# A Nanobody Against a Glutaredoxin Domain: Questions on Sequence and Interface

Target, a glutaredoxin domain-containing protein from Chlorophyta: MSASCAAVVRRSVQSCRAAPAPLRARAAARGVSTRSSVRVRAAGGDLKAEIKERNAANPVVVYSKTYCPFCTRVKSLLQEMGVKPIVIELDVIPDGDTVQATLAGVSGMRTVPQVFIGGELVGGCDDTVAAKTSGRLEGLLAAAGAI

Starting binder, a nanobody (VHH), numbered like the target straight along the chain shown: QVQLVESGGGPVEAGGSLRLSCAASGRTSDLIRMAWFRQAPGKEREFLSVLRWKAGRTSIADSVKGRFTMSRDPAKITVYLQMNGLKPEDTAVYYCAAGVKYGPFFSYEAEAYDDWGQGTQVTVSS

A model of the two together, with the target as the first chain:
Amino acid sequence: MSASCAAVVRRSVQSCRAAPAPLRARAAARGVSTRSSVRVRAAGGDLKAEIKERNAANPVVVYSKTYCPFCTRVKSLLQEMGVKPIVIELDVIPDGDTVQATLAGVSGMRTVPQVFIGGELVGGCDDTVAAKTSGRLEGLLAAAGAI
Amino acid sequence: QVQLVESGGGPVEAGGSLRLSCAASGRTSDLIRMAWFRQAPGKEREFLSVLRWKAGRTSIADSVKGRFTMSRDPAKITVYLQMNGLKPEDTAVYYCAAGVKYGPFFSYEAEAYDDWGQGTQVTVSS
């Protein structure tokens, strides 16, 4: 039924690399004025805690970039299952590069997408599709209260 | 919904100090953070400080670090902003904000906050 990430994108790479997020992508992908003119902190202590708290407090959190087809695949898969994740589009938020670097310290992954369910990392696109194929994804979602 | 009432604003001379208070009431059991923002005329709302409610830990914007301090009284469900060494550029309306859920926005973004106070004017004269 659902196409796998490998079937749609023939490469074994399940994620978009930390590709340059051009100025255009930052401006074009969001019409929402979410900018802060004041940078809070780069040093990560509170940011890491905030990432962990968000991941734990929501049934499903997806770290994404708007231009990434693997991210789009994951979001579509979750939508098809009736799931409404909290999505963080790293290419359009202020300090997105800093957030992604801090997230790598939490998850061990430097790429997108990154899918968290019930506070636990499922992985990227291929991992999420594999979890769906095995039936594990439904169990994770149900346990987290997402379905 | 959390209702927020700011107080303590007013005129102050440059170099002076002022303490703002923000009392929260209503549905405070879900409170996860409270923050201070300000908005100077013609400018966008600026993040100043956030207190993560359960941990009691604070973060403060670099622009006011060393001059402004946030604290709380958990019994009164009230947060404070102590402002020292005030400058004319600190003139603004100061807003208190409360967040009750973790959405896609980070604590330094206004969109992270569900409820806002009416604001209190701080005017720093030279």

The structures and the effects described here are all computed: each effect comes from a structure prediction model's view of the interface, and no experiment has confirmed any of them.

## CDR3 beside Glu50 and Arg54

Q: Phe105 sits in the binder's CDR3, where its backbone hydrogen-bonds to the target's Arg54. What happens in round 1, when F105Y adds a hydroxyl to the ring?

A: The modelled interaction is about as strong as before, so the parent sequence keeps Phe105. Tyr105 makes the same backbone hydrogen bond to Arg54. The new hydroxyl gains no recorded partner on the target, which probably explains the small effect.

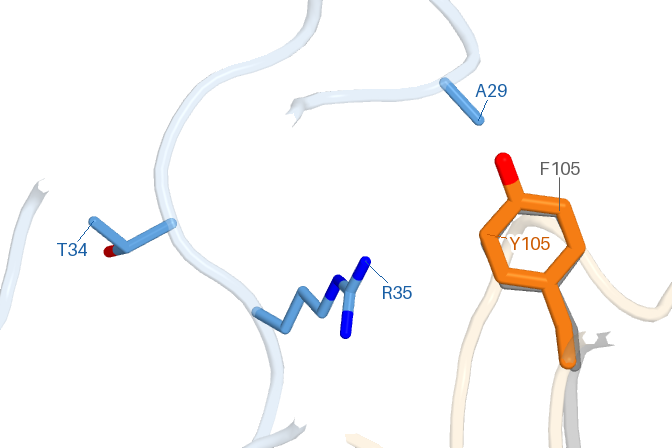
F105Y in close-up, with the old side chain in gray, the new one in orange and the target's Ala29, Thr34 and Arg35 in blue. Dashes in these pictures mark polar contacts in a single prediction; the text goes by what most predictions agree on, which may be fewer bonds.

Q: Next door, the binder's Pro104 lies only lightly against the target's Arg54, Ile86, Val87 and Ile88. What does the substitution P104S change in round 2?

A: Again, hardly anything: predicted binding is level with the parent sequence, which stays as it is. Ser104 still grazes Ile86, Val87 and Ile88, though no longer Arg54. A position with such light contact likely has little to lose.

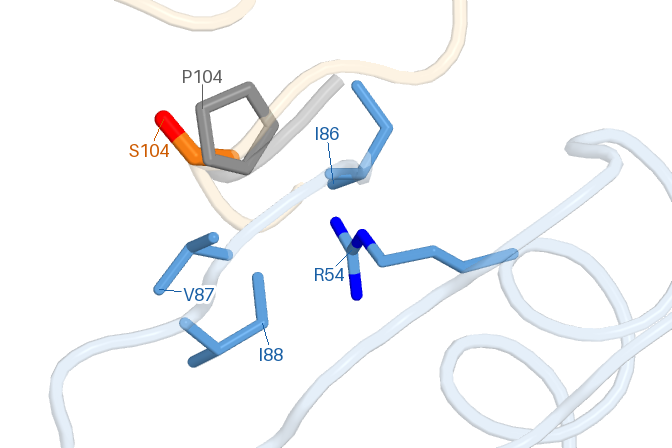
Close-up of P104S with the target's Arg54, Ile86, Val87 and Ile88.

Q: The binder's Ser107, also in CDR3, holds the target's helical Glu50 twice, with a hydrogen bond from its backbone and another from its side chain. Does S107T, which keeps a hydroxyl but adds a methyl group, preserve this in round 3?

A: The substitution is predicted to bind far worse, and Ser107 stays. The model no longer settles on a trustworthy placement, so there are no new contacts to read. The added methyl may be too bulky here.

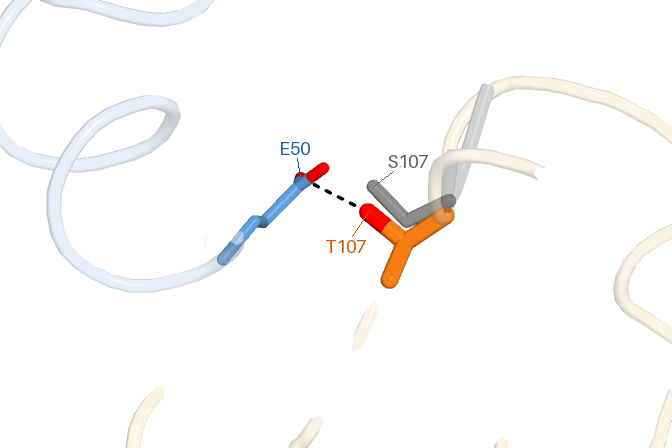
Close-up of S107T with the target's Glu50.

## CDR2 and CDR3 across Asp46, Glu53 and Arg54

Q: Ser59, in the binder's CDR2, lies lightly against the target's Asp46. What follows in round 4 from S59D, which puts a negative charge there?

A: The modelled interaction becomes far weaker, and the parent sequence is unchanged. No dependable pose emerges. Two negative charges, Asp59 on the binder and Asp46 on the target, would be expected to repel each other.

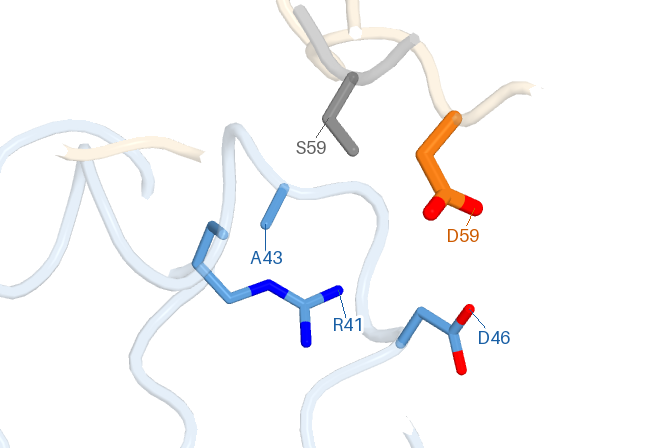
Close-up of S59D with the target's Arg41, Ala43 and Asp46.

Q: The binder's Tyr102, in CDR3, hydrogen-bonds to the target's Glu53, packs on Glu53, Arg54 and Ala57, and makes a backbone hydrogen bond to Asn58. What happens in round 5 when Y102D trades this large aromatic ring for a small acid?

A: Y102D is predicted to bind far better, and Asp102 enters the parent sequence. It forms a salt bridge with the target's Arg54, hydrogen-bonds to Asn58 and packs on both. The pose shifts too: the binder's Arg57 gains a salt bridge with Glu53 and Ser59 packs on Asp46, while Arg52 loses its salt bridge with Asp46 and Arg33 comes close to the like-charged Arg54. The opposite charges of Asp102 and Arg54 probably contribute to the gain.

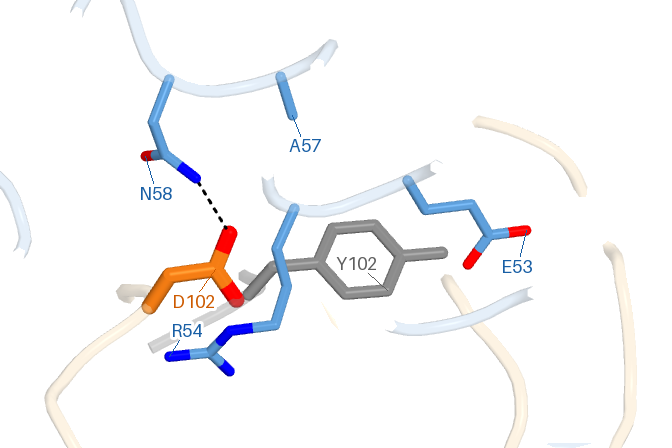
Close-up of Y102D with the target's Glu53, Arg54, Ala57 and Asn58.

Q: Ala55, in the binder's CDR2, has no steady contact with the target. Is A55D therefore harmless in round 6?

A: No, the prediction is far worse binding, and Ala55 is retained. The model finds no convincing arrangement of the two proteins. Since Ala55 touches nothing consistently, the contacts do not explain the result.

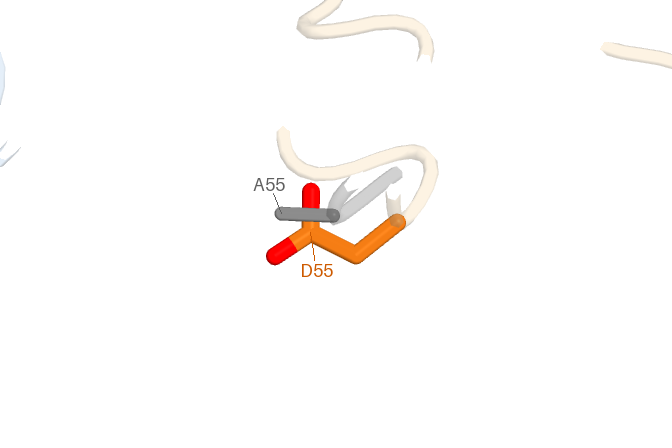
Close-up of A55D, laid onto the earlier design's pose, with no target residue close enough to be drawn.

Q: Round 7 combines three substitutions. S59H changes a CDR2 residue that now packs on the target's Asp46; G103V and S107A change CDR3 residues that make backbone hydrogen bonds to Arg54 and Glu50 respectively, with Ser107's side chain also bonding to Glu50. How does the set fare?

A: Together they make the modelled interaction far weaker, so none is carried forward. The pose cannot be relied on. Alanine lacks the hydroxyl that serine offers Glu50, which may contribute, but this round cannot separate the three effects.

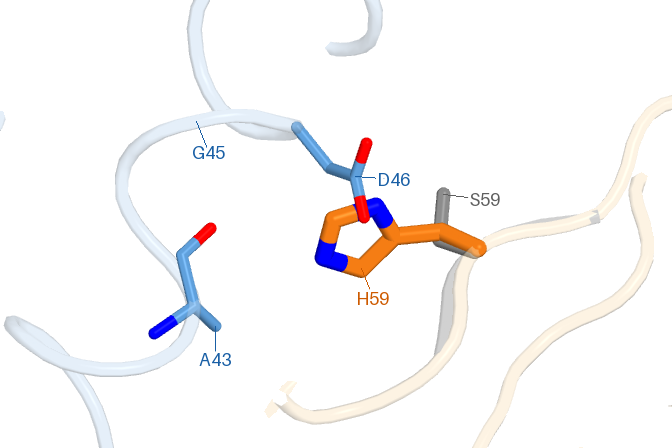
Close-up of S59H, laid onto the earlier design's pose, with the target's Ala43, Gly45 and Asp46.

## CDR3 between Arg54 and Pro94

Q: Round 8 also makes three substitutions, all in CDR3. D102Y replaces the acid bound to the target's Arg54 and Asn58; P104A alters a residue lightly touching Arg54, Val87, Ile88 and Ile93; E109S removes a side chain packed on Pro94. What is the combined effect?

A: The trio is predicted to bind better, and all three join the parent sequence. Tyr102 again hydrogen-bonds to Glu53, packs on Glu53, Arg54 and Ala57, and makes a backbone hydrogen bond to Asn58. Ala104 and Ser109 make only light contact. In the shifted pose, the binder's Arg33 gains a salt bridge with Glu50, and Tyr108 packs on Pro94 and hydrogen-bonds to its backbone; Arg57 loses its salt bridge with Glu53, and Tyr108 its packing on Leu47. The wider aromatic contact of Tyr102 may help, but the gain belongs to the set.

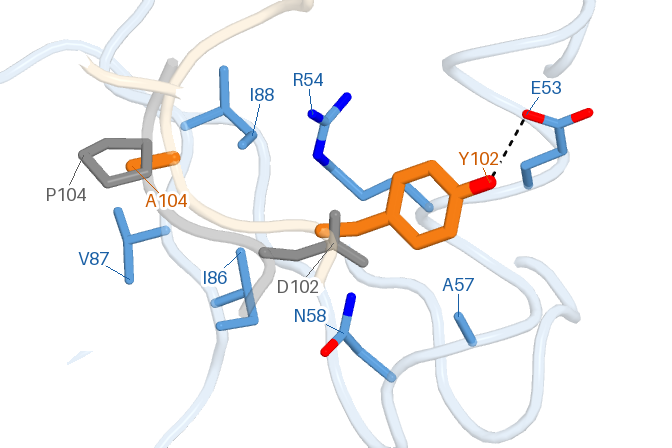
Close-up of D102Y and P104A with the target's Glu53, Arg54, Ala57, Asn58, Ile86, Val87 and Ile88.

Q: In round 9, S59R changes the CDR2 residue lying lightly by the target's Asp46. G103H and F105L change two CDR3 residues whose backbones hydrogen-bond to Arg54; Phe105 also packs on Ile93 and Pro94. Does this combination help?

A: It does not: predicted binding drops sharply, and the parent sequence stands. The model offers no reliable pose. Histidine is much bulkier than glycine at position 103 and may fit poorly, though the blame cannot be assigned to one substitution.

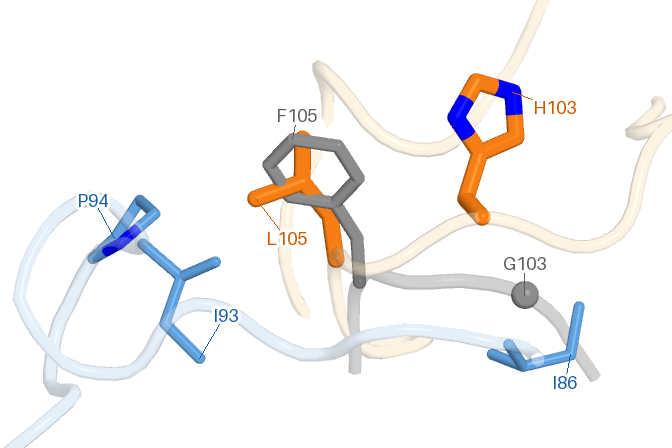
Close-up of F105L and G103H with the target's Ile86, Ile93 and Pro94.

Q: Gly99, in the binder's CDR3, has no steady contact with the target. What can G99E add in round 10?

A: The modelled interaction gets stronger, and Glu99 is carried forward. It forms a salt bridge with the target's Arg54, a natural match of opposite charges that probably accounts for part of the gain. As the pose shifts, the binder's Tyr102 packs on Asn58 but loses its backbone hydrogen bond there, Arg33 gives up its salt bridge with Glu50, and Tyr108 no longer packs on Asp95.

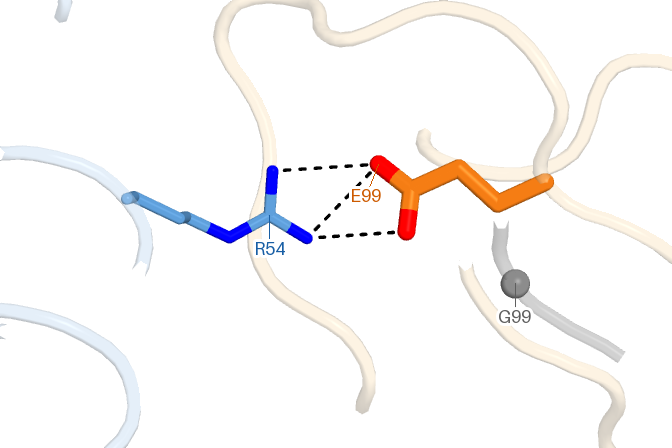
Close-up of G99E with the target's Arg54.

Q: Round 11 alters three CDR3 positions. G103K replaces a glycine lightly touching the target's Arg54 and Ile86; F105W replaces the ring on Ile93 and Pro94, whose backbone bonds to Arg54; Y108V replaces a tyrosine that packs on Val40 and Pro94 and hydrogen-bonds to Pro94's backbone. What does the model predict?

A: Far worse binding, so all three are dropped. No pose is credible enough to interpret. Valine cannot make the hydrogen bond that Tyr108's side chain gives Pro94, which may matter, but the substitutions are not tested apart here.

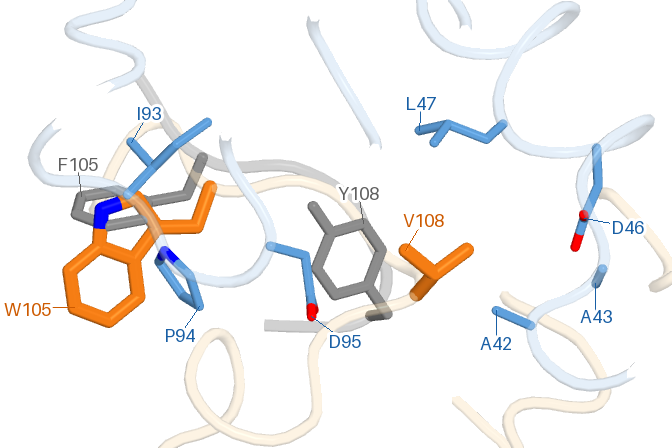
Close-up of Y108V and F105W with the target's Ala42, Ala43, Asp46, Leu47, Ile93, Pro94 and Asp95.

Q: S107T returns in round 12, now on a parent sequence with Glu99, Tyr102, Ala104 and Ser109. Ser107 still holds the target's Glu50 through both backbone and side chain. Does the new setting change the answer?

A: It does not, as S107T is again predicted to bind far worse, and serine remains. This time Thr107 keeps both hydrogen bonds and also packs on Glu50, while the binder's Tyr108 packs on Asp95 and Ser109 on Pro94. These contacts do not explain the loss; a poor fit of the extra methyl remains a possibility.

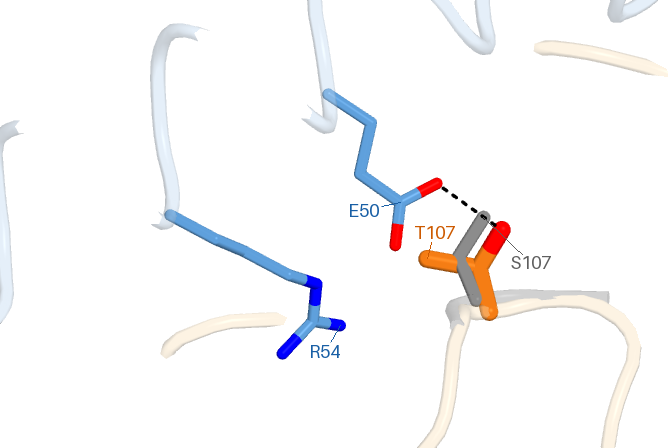
Close-up of S107T with the target's Glu50 and Arg54.

## CDR3 around Ile93, Pro94 and Val40

Q: The binder's Phe106 packs on the target's Leu47, Glu50, Ile51, Arg54, Ile88, Ile93 and Val99. What does F106K do to this contact in round 13?

A: The modelled interaction weakens greatly, and Phe106 stays. The model reaches no trustworthy pose. A charged lysine is probably a poor replacement for an aromatic ring among so many nonpolar side chains.

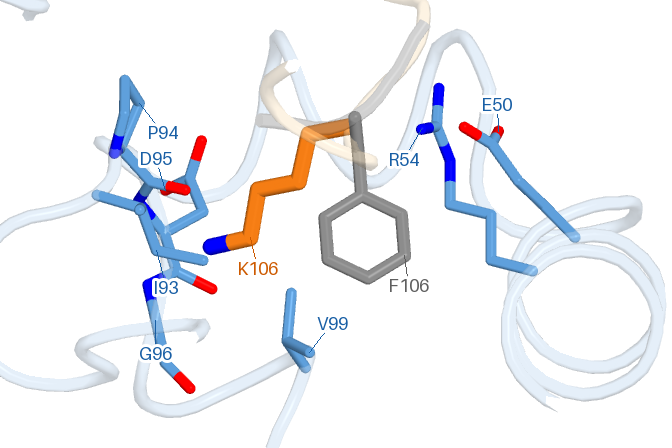
Close-up of F106K, laid onto the earlier design's pose, with the target's Glu50, Arg54, Ile93, Pro94, Asp95, Gly96 and Val99.

Q: Phe105 packs on the target's Ile93 and Pro94 while its backbone bonds to Arg54. Can an arginine take its place in round 14, through F105R?

A: Predicted binding is far worse, so the parent sequence keeps phenylalanine. Arg105 retains the backbone hydrogen bond and the packing on Ile93, but not the contact with Pro94. The binder's Tyr108 also loses its packing on Pro94 and its hydrogen bond to that residue's backbone. A charged side chain likely suits this nonpolar spot less well.

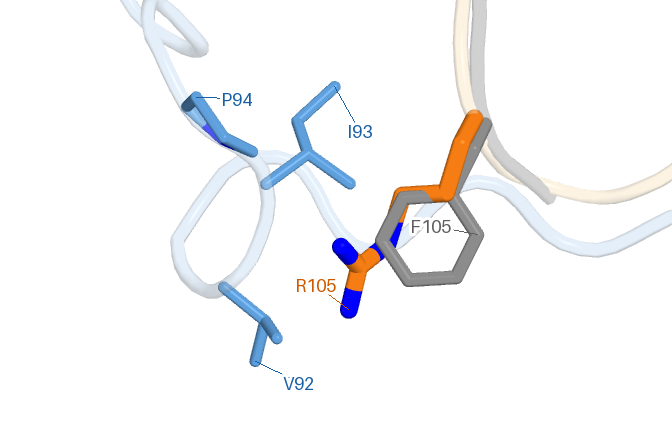
Close-up of F105R with the target's Val92, Ile93 and Pro94.

Q: Round 15 changes three neighbors: A104D, at a residue lightly touching the target's Val87, Ile88 and Ile93; F105Y, at the ring on Ile93 and Pro94; and F106N, at the ring packed between Leu47 and Val99. How do they perform together?

A: As a set they are predicted to bind far worse, and none is kept. The pose is too uncertain to read. Asparagine is smaller and more polar than Phe106, a likely handicap, but the shares of the three substitutions remain unknown.

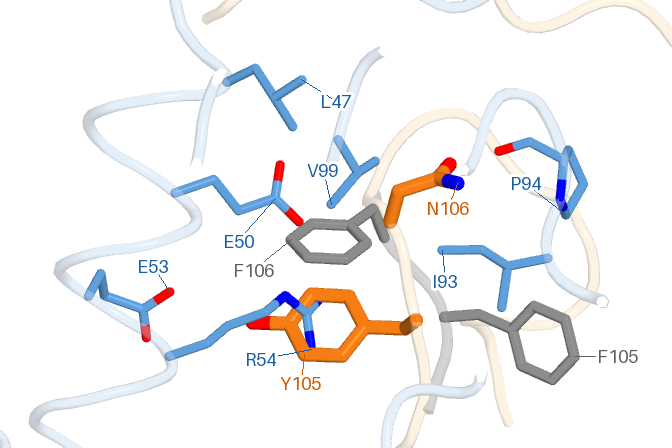
Close-up of F106N and F105Y, laid onto the earlier design's pose, with the target's Leu47, Glu50, Glu53, Arg54, Ile93, Pro94 and Val99.

Q: Tyr108 packs on the target's Val40 and Pro94, and its side chain hydrogen-bonds to Pro94's backbone. What does Y108K bring in round 16?

A: The model expects much weaker binding, and Tyr108 stays. Lys108 does form a salt bridge with the target's Asp46, but the pose shifts: the binder's Ser59 loses its hydrogen bond to Asp46, Tyr102 its packing on Asn58, and Phe105 its packing on Pro94. One new charge pair apparently does not make up for the lost contacts.

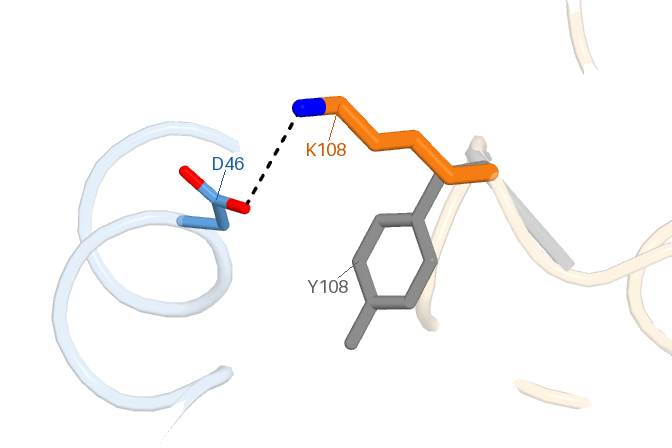
Close-up of Y108K, with the old binder laid onto the new pose, and the target's Asp46.

## The whole interface

Q: Which sequence comes out best overall?

A: It is the parent sequence that emerges from round 10, which differs from the start by G99E, P104A and E109S. It is predicted to bind far better than the starting binder.

Best design: QVQLVESGGGPVEAGGSLRLSCAASGRTSDLIRMAWFRQAPGKEREFLSVLRWKAGRTSIADSVKGRFTMSRDPAKITVYLQMNGLKPEDTAVYYCAAEVKYGAFFSYSAEAYDDWGQGTQVTVSS

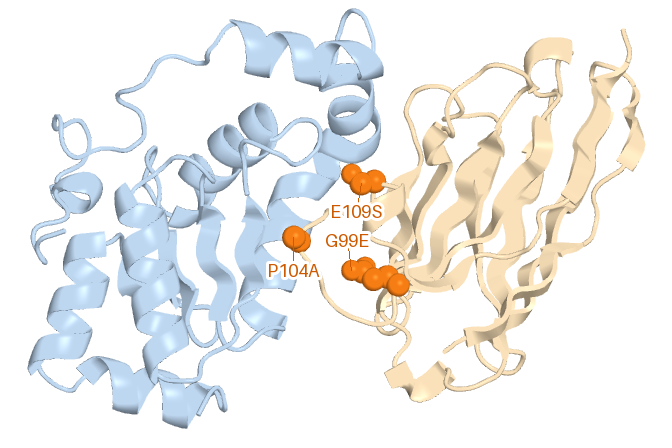
The whole final complex, with the target in pale blue, the binder in pale orange and the side chains that differ from the start as orange spheres.

## What this target wants from a binder

Q: Which binder positions carry the interface, and what does each need?

A: The predictions favor an aromatic, nonpolar side chain at 106, set against the target's Leu47, Ile88, Ile93 and Val99. Position 105 favors an aromatic ring as well: tyrosine matches phenylalanine in the starting binder, whereas arginine fares far worse. Tyrosine suits 108, where it meets Val40 and Pro94. Serine is favored at 107 beside Glu50, since threonine fails in both settings tried.

The target's Arg54 welcomes a negative charge, as Glu99 shows. Position 102 is less settled: aspartate beats tyrosine in the starting binder, yet tyrosine returns as part of a better trio.

Q: What is best avoided?

A: The predictions speak against a negative charge at 59, near Asp46, and against lysine at 106 or 108. Aspartate at 55 also does badly, for reasons the contacts do not show. Larger residues at Gly103 appear only in losing combinations, so caution is reasonable there but the cause is unproven. Position 104 tolerates serine in place of proline, and alanine sits there in the best design, though its own contribution is not isolated.